Side-chain swaps in an antibody Fv against a CHRD domain-containing protein

The starting design is an antibody Fv whose heavy and light chains sit across several strands and the adjoining loops of a CHRD domain-containing protein from Bradyrhizobium. Every structure and binding outcome here is a computational prediction, and none comes from an experiment.

Target: MSRLQGTYVNDNIGAKLVISQANDSNGQITAASISYNGHNYPATGHYHFKNSTGPTTVAVLTGLDDSTGYVALSLTAENQEFKRLKSFGGLVNFNAETIGIGGAFIRQ

Starting design: VH: QVQLVQSGAEVKKPGASVKVSCKAFGYTFTFHFIHWVRQAPGQGLEWVGWINPNTGETNYAQKFQGRVTMTRDTSISTAYMELSRLRSDDTAVYYCARMDPLTQSLDIWGQGTMVTVSS VL: DIQMTQSPSSVSASVGDRVTIACRASESIDFFLNWYQQRPGKAPQLLIYAANILESGVPSRFSGSGSGTDFTLTINSLQPEDFATYYCQQSYTQPLTFGGGTKLEIK

Modelled complex:
Amino acid sequence: MSRLQGTYVNDNIGAKLVISQANDSNGQITAASISYNGHNYPATGHYHFKNSTGPTTVAVLTGLDDSTGYVALSLTAENQEFKRLKSFGGLVNFNAETIGIGGAFIRQ
Amino acid sequence: QVQLVQSGAEVKKPGASVKVSCKAFGYTFTFHFIHWVRQAPGQGLEWVGWINPNTGETNYAQKFQGRVTMTRDTSISTAYMELSRLRSDDTAVYYCARMDPLTQSLDIWGQGTMVTVSS
Amino acid sequence: DIQMTQSPSSVSASVGDRVTIACRASESIDFFLNWYQQRPGKAPQLLIYAANILESGVPSRFSGSGSGTDFTLTINSLQPEDFATYYCQQSYTQPLTFGGGTKLEIK
């Protein structure tokens, strides 16, 4: 079980990321969800590890909700303890409106 | 233009309650948390809490827990903050401000509402 | 709660001067630090977010630097309209907390 799996919360904006299935051997996130502002987006993605001297993980997740909304979220982590995932460039769309999201997602 | 317009100044006695309104213009009201920040005369800024206008969920600073209630009416794009059991040290300008979920910053502020609590 | 400490509490300077304001967090807040400008009798306005990124419309004479616990706001070539109080604010965790403010007076 990848240590990346877990629940991460960004309380400042009411966002949550749950990574349920991730595989360190191929860098796939096969089950995840991203919540923002009462909307929930099933998501999948991919990640890469770096060596121990730089950012350990870079991940991108994308997903669609039950209607026409979508999400994309980029994340980095300093190491493979995954206490905090940081985003500087995420997007959330519901209906015809898109808003940027970001910040720290803190492991629960 | 994007702006937040607050209700007018209030004078209250100790023990009373006050309800301040904050009307949003020029953006989709439900997309941004509304934060409330107060400033006592001659003092700095103090965070009171936030409301998610889409869900109604709130989070209050511990100092105000049990005395503050934040609500909203999405049909008129308006957030409200009610503070009860007022005391003289609640005298302050109360601001509403919009949170930008990308930058984690308060990018648009209302003009402020002066609340004076005196006997 | 994360304590935010600003210094100095006030500073006097002349038009054209370079002014530096410091802000320290009681624990690491990474780069989640904002700066606000508040002119007398007005609401605060966002100046800088993410420690060093200028809000749209903010003149380039303003700059921010730092990460972790120590942050700096710099105003190069001070202008008369820069007379205001400046607040730092952390957005890493709740409750959101502000520095005590730095009043900038133009001589």

Residues are numbered sequentially along each chain, not by an antibody scheme. Binder residues are marked heavy or light, and all others belong to the target.

At the centre, heavy P101 and L102 in CDR-H3 form backbone-to-backbone hydrogen bonds with target G102 and G100. To one side, CDR-H1 lies against target F94, E97 and I99, and CDR-H2 reaches N37. To the other, light D30 forms salt bridges with target R84 and K86, while CDR-L3 meets the loop carrying D11 and N12. This design is the first running best, and each mutant is made from the running best and compared with it.

What does heavy Q104F do in CDR-H3?

Result: The mutant is predicted to bind much more weakly. The glutamine hydrogen bonds to the backbone of target G102 and rests against G103. Phenylalanine cannot make that bond and may be too bulky here, but the mutant has no reliable modelled position to confirm either idea.

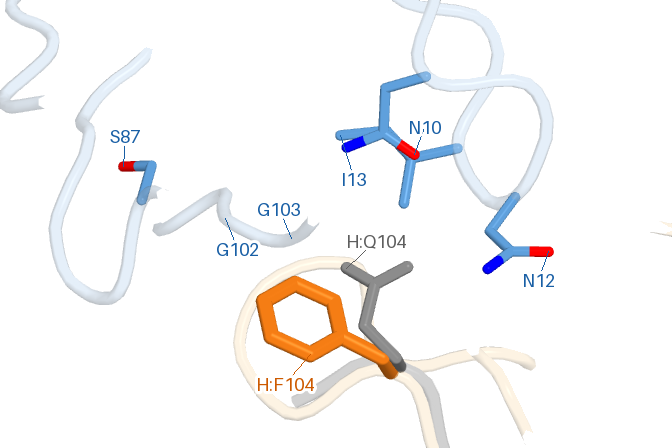
Heavy Q104F near target N12, G102 and G103, with the old side chain gray, the new one orange and target residues blue. The close-ups each come from a single predicted structure, whose polar contacts are dashed; the description keeps to bonds found in a majority of the models.

How does heavy P101N, in the same loop, compare?

Result: Predicted binding is about the same, and the swap is not kept. Proline lies against target I13, Y36, I99 and I101. Asparagine keeps the I13 and I101 contacts and the backbone bond to G102, and it hydrogen bonds to Y36. The polar gain may offset the lost packing.

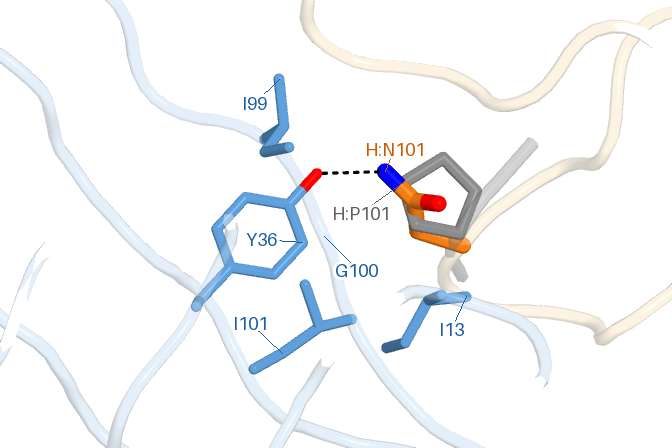
Heavy P101N among target I13, Y36, I99 and I101.

What happens with heavy T30H/W50D/L102W?

Result: This combination is predicted to bind far more weakly. Beforehand, the backbone of heavy T30 bonds to target N37, heavy W50 grazes D11, and heavy L102 fits against G100 and I101. The mutant cannot be placed with confidence. Tryptophan might crowd the target strand, or aspartate might repel D11, but the swaps cannot be judged separately.

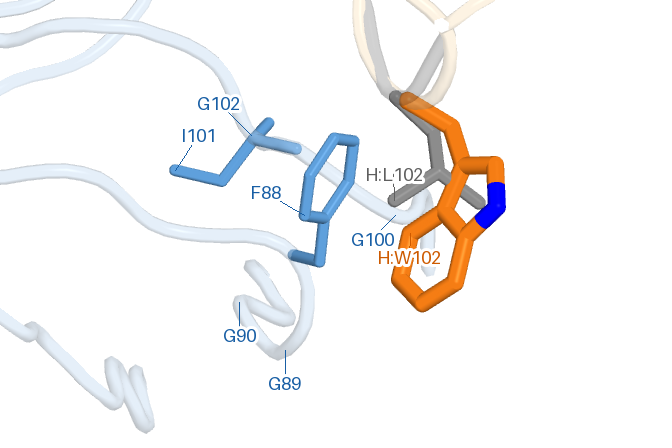
Heavy L102W beside target F88, G100, I101 and G102.

What is the effect of heavy F31N in CDR-H1?

Result: The mutant is predicted to bind more tightly and becomes the running best. Phenylalanine presses against target F94, E97 and I99. Asparagine still touches F94 and I99 and adds hydrogen bonds to N95 and E97, while heavy T30 gains one to N95. Some neighbouring packing on target Y36 and I99 is lost, but an amide seems to suit this partly polar patch better than a ring.

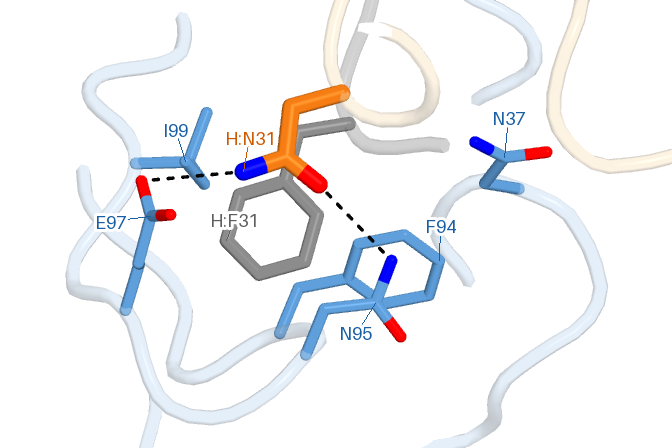
Heavy F31N facing target F94, N95, E97 and I99.

How does heavy N31F/T55S/L102S fare?

Result: It is predicted to bind much more weakly. Restoring phenylalanine removes the hydrogen bonds just gained to target N95 and E97, which probably explains part of the drop. Heavy S55 loses a faint contact with N37. Heavy S102 keeps the leucine's contacts with G100 and I101, though it offers less nonpolar surface.

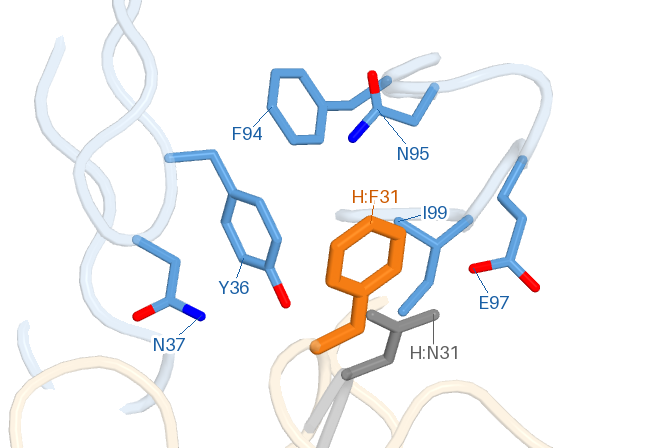
Heavy N31F beside target F94, N95, E97 and I99.

What does light Q94T change in CDR-L3?

Result: Predicted binding hardly moves, so the running best stands. Glutamine hydrogen bonds to the backbone of target D11 and to N12. Threonine bonds to D11 and, through its own backbone, to N12, while heavy H35, W50 and N59 gain bonds to the same loop. One polar network appears to substitute for another.

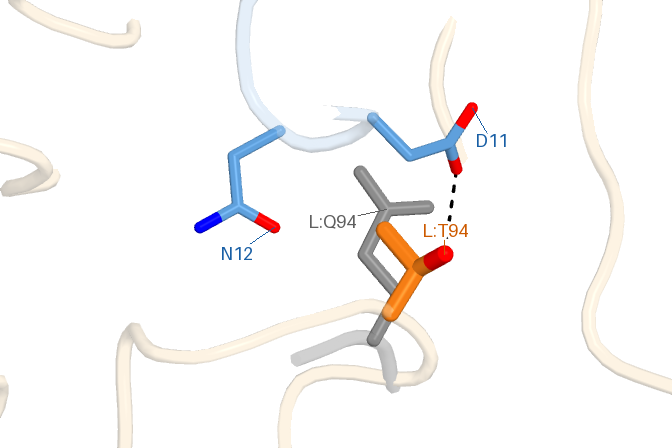
Light Q94T next to target D11 and N12.

What about light S28E in CDR-L1?

Result: The mutant is predicted to bind about as tightly, and it is not carried forward. Serine and glutamate both only brush target R84. No salt bridge forms, which suggests that merely placing an opposite charge nearby adds little.

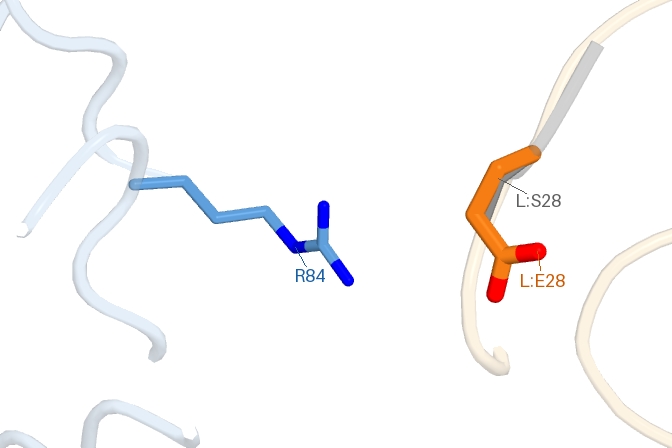
Light S28E near target R84.

How does light Q94Y compare?

Result: With tyrosine, the design is predicted to bind more weakly. The ring lies against target D11 and N12 and bonds to the N12 backbone, but the glutamine's bond to the D11 backbone disappears, as does the contact of light Y92 with I106. This polar loop may accommodate a ring less easily than glutamine or threonine.

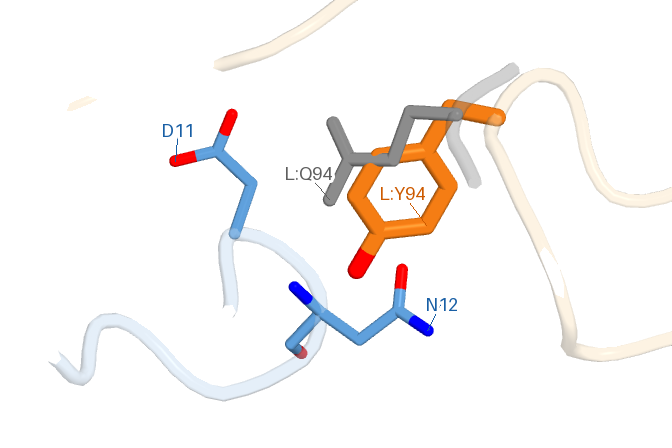
Light Q94Y beside target D11 and N12.

What follows from heavy N54D with light D30E/S91L?

Result: Predicted binding is far weaker. In the running best, heavy N54 touches target N37 and F94, light D30 pairs with R84 and K86, and the backbone of light S91 bonds to N12. The mutant yields no trustworthy arrangement, so contacts cannot show whether the added charge, the longer acid or the larger leucine is responsible.

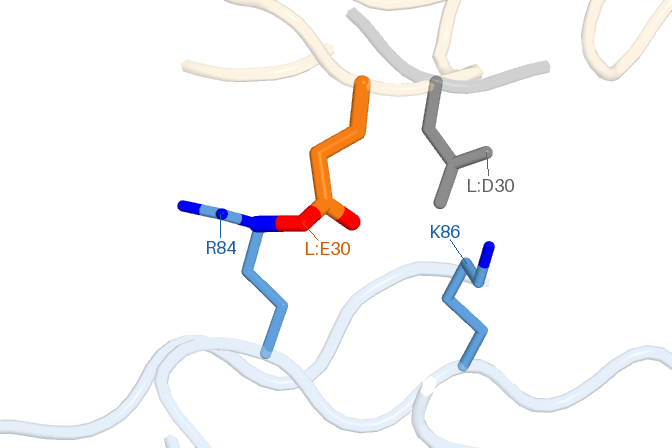
Light D30E near target R84 and K86.

What does light Y92L do in CDR-L3?

Result: It is predicted to bind more tightly, and the swap joins heavy F31N in the running best. Tyrosine contacts target R84, A104 and I106, whereas leucine contacts only R84. The contacts do not explain the gain, though the smaller side chain may fit more comfortably.

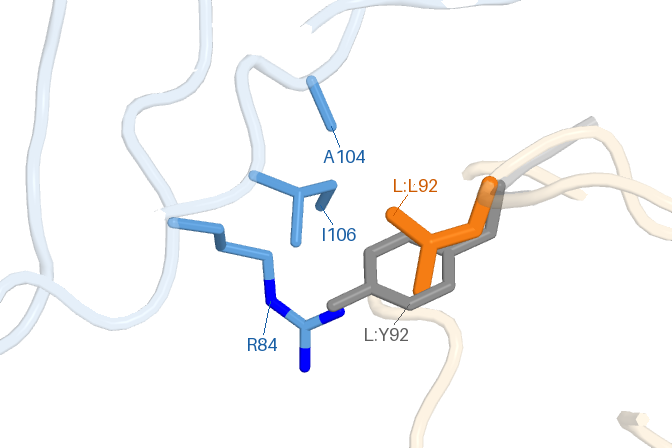
Light Y92L with target R84, A104 and I106.

How does heavy F33H/T55N fare alongside light Q94Y?

Result: The mutant is predicted to bind more weakly. Heavy F33 covers target N12, I13 and G14, while the smaller, more polar histidine reaches only I13. Heavy N55 stays marginal, and heavy N54 loses its bond to the N37 backbone. Light Q94Y again gives up the D11 backbone bond and is unfavorable alone, so histidine cannot be singled out.

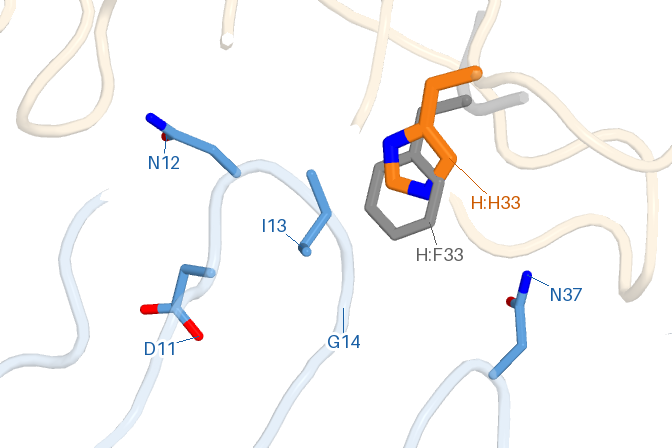
Heavy F33H beside target N12, I13 and G14.

What happens with heavy T28R/F33Y and light S91L?

Result: Together they are predicted to weaken binding. Heavy R28 replaces a hydrogen bond to target E97 with a salt bridge and also bonds to the N95 backbone. Heavy Y33 keeps the ring's packing and adds a bond to the G14 backbone, and light L91 retains its backbone bond to N12. These contacts leave the loss unexplained, although burying polar groups or extra bulk can carry a cost.

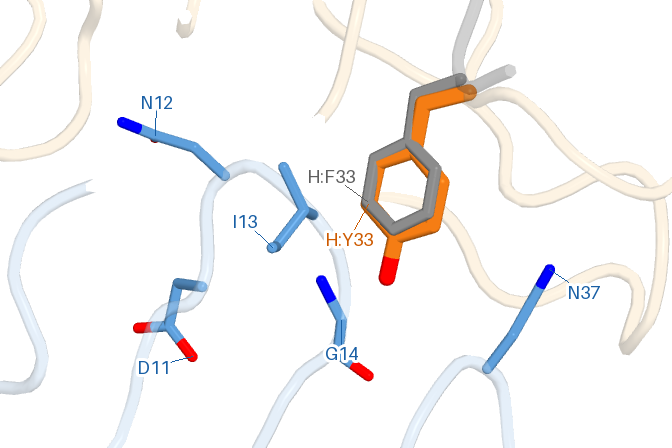
Heavy F33Y against target N12, I13 and G14.

What is the effect of heavy N54Y/Q104S with light S28N?

Result: This mutant is predicted to bind more tightly, and all three swaps enter the running best. In CDR-H2, heavy Y54 still lies against target N37 and F94, and it trades a bond to the N37 backbone for one to H39. Heavy S104 gives up the glutamine's bond to G102 and only skims the surface. The backbone of light N28 bonds to R84, and light A50 gains contact with F88. The tyrosine's longer reach is a plausible contributor, but no swap is isolated.

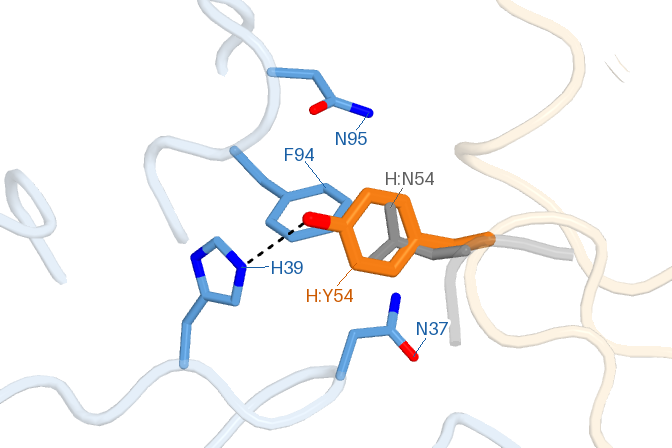
Heavy N54Y among target N37, H39 and F94.

How does heavy Y54N/M99I/S104Q compare?

Result: It is predicted to bind more weakly. Heavy N54 loses the bond to target H39, and heavy I99, like the methionine, scarcely reaches N12. Heavy Q104 regains its bond to the G102 backbone, evidently without making up for whatever the combination costs.

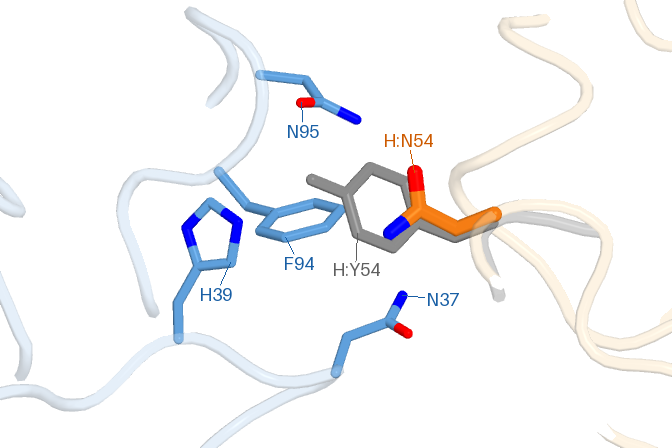
Heavy Y54N near target N37, H39 and F94.

What does heavy H32Y do together with light N28S/Q94T?

Result: Weaker binding is predicted. Heavy H32 has no stable target contact, whereas tyrosine bonds to E97 and touches I99. Light S28 keeps the backbone bond to R84, and light T94 hydrogen bonds to D11 in place of N12. Elsewhere, heavy N52 and Y54 lose their contacts with target N37, so gains in CDR-H1 may come at the expense of CDR-H2.

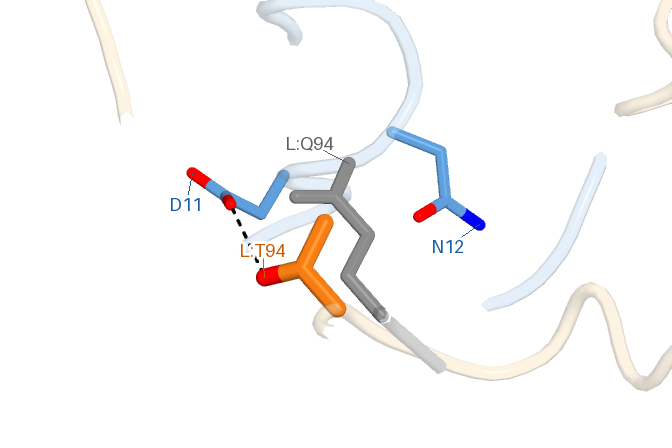
Light Q94T beside target D11 and N12.

What about heavy H32Y/M99I/S104Q?

Result: The mutant is predicted to bind more weakly. All three positions go from little or no contact to definite ones: heavy Y32 bonds to target E97, heavy I99 rests on N12, and heavy Q104 bonds to the G102 backbone. Heavy Y54 again loses its packing against N37, which may matter, but the cause is unresolved.

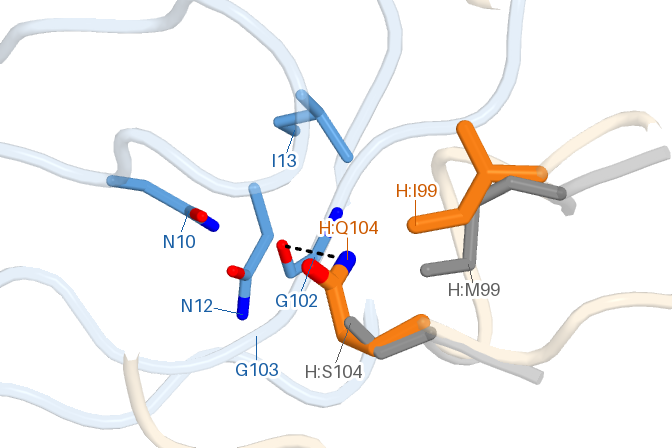
Heavy S104Q and M99I near target N12, I13, G102 and G103.

How does heavy T30I fare with light F32Q/Q94R?

Result: This design is predicted to bind much more weakly. Isoleucine lacks the hydroxyl with which heavy T30 bonds to target N95. Light F32 spans K86, G103 and A104, while glutamine touches only A104. Light R94 exchanges a bond to N12 for a salt bridge with D11, and light D30 loses its salt bridge with R84. The losses on both chains probably outweigh the new charge pair.

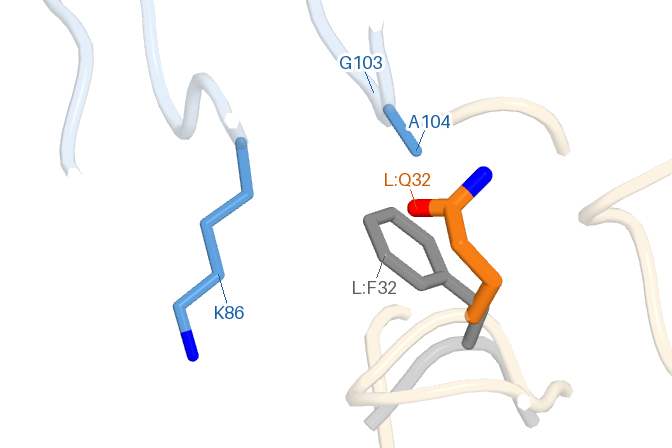
Light F32Q beside target K86, G103 and A104.

The best design overall carries heavy F31N/N54Y/Q104S and light S28N/Y92L. It is predicted to bind far more tightly than the start, and its interface is modelled with confidence.

Final design: VH: QVQLVQSGAEVKKPGASVKVSCKAFGYTFTNHFIHWVRQAPGQGLEWVGWINPYTGETNYAQKFQGRVTMTRDTSISTAYMELSRLRSDDTAVYYCARMDPLTSSLDIWGQGTMVTVSS VL: DIQMTQSPSSVSASVGDRVTIACRASENIDFFLNWYQQRPGKAPQLLIYAANILESGVPSRFSGSGSGTDFTLTINSLQPEDFATYYCQQSLTQPLTFGGGTKLEIK

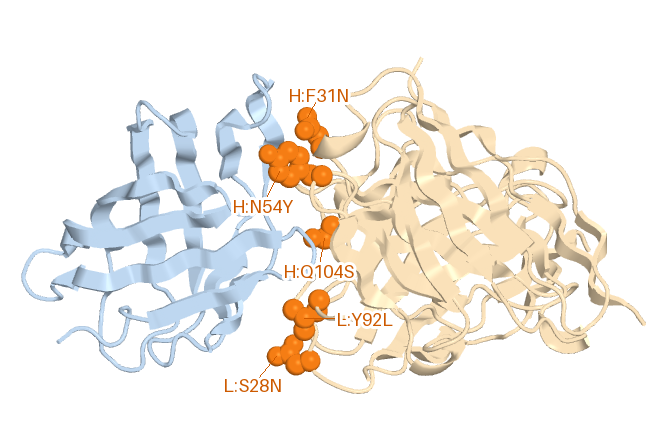
The whole final complex, with the target pale blue, the binder pale orange and side chains that differ from the start as orange spheres.

For this target, the predictions favor a binder whose CDR-H3 backbone pairs with target G100 and G102, with proline or asparagine at heavy 101 and leucine retained at heavy 102. Beside this anchor, they favor compact hydrogen-bonding side chains at heavy 28, 30 and 31, facing target N95 and E97. The evidence is clearest for heavy N31. Tyrosine at heavy 54, reaching target H39, is favored as part of a set with serine at heavy 104 and asparagine at light 28.

The favored interface also keeps phenylalanines at heavy 33, over target N12 and I13, and at light 31 and 32, around K86, F88 and A104. Light D30 supplies the charge partner for target R84, leucine is preferred to tyrosine at light 92, and glutamine or threonine serves at light 94.

The predictions argue against phenylalanine at heavy 31 or 104 and tyrosine at light 94. They are also unfavorable for combinations that loosen the hold on target N37, N95 or R84. Extra contacts alone are a poor guide, since several mutants gain hydrogen bonds or salt bridges and are still predicted to bind more weakly.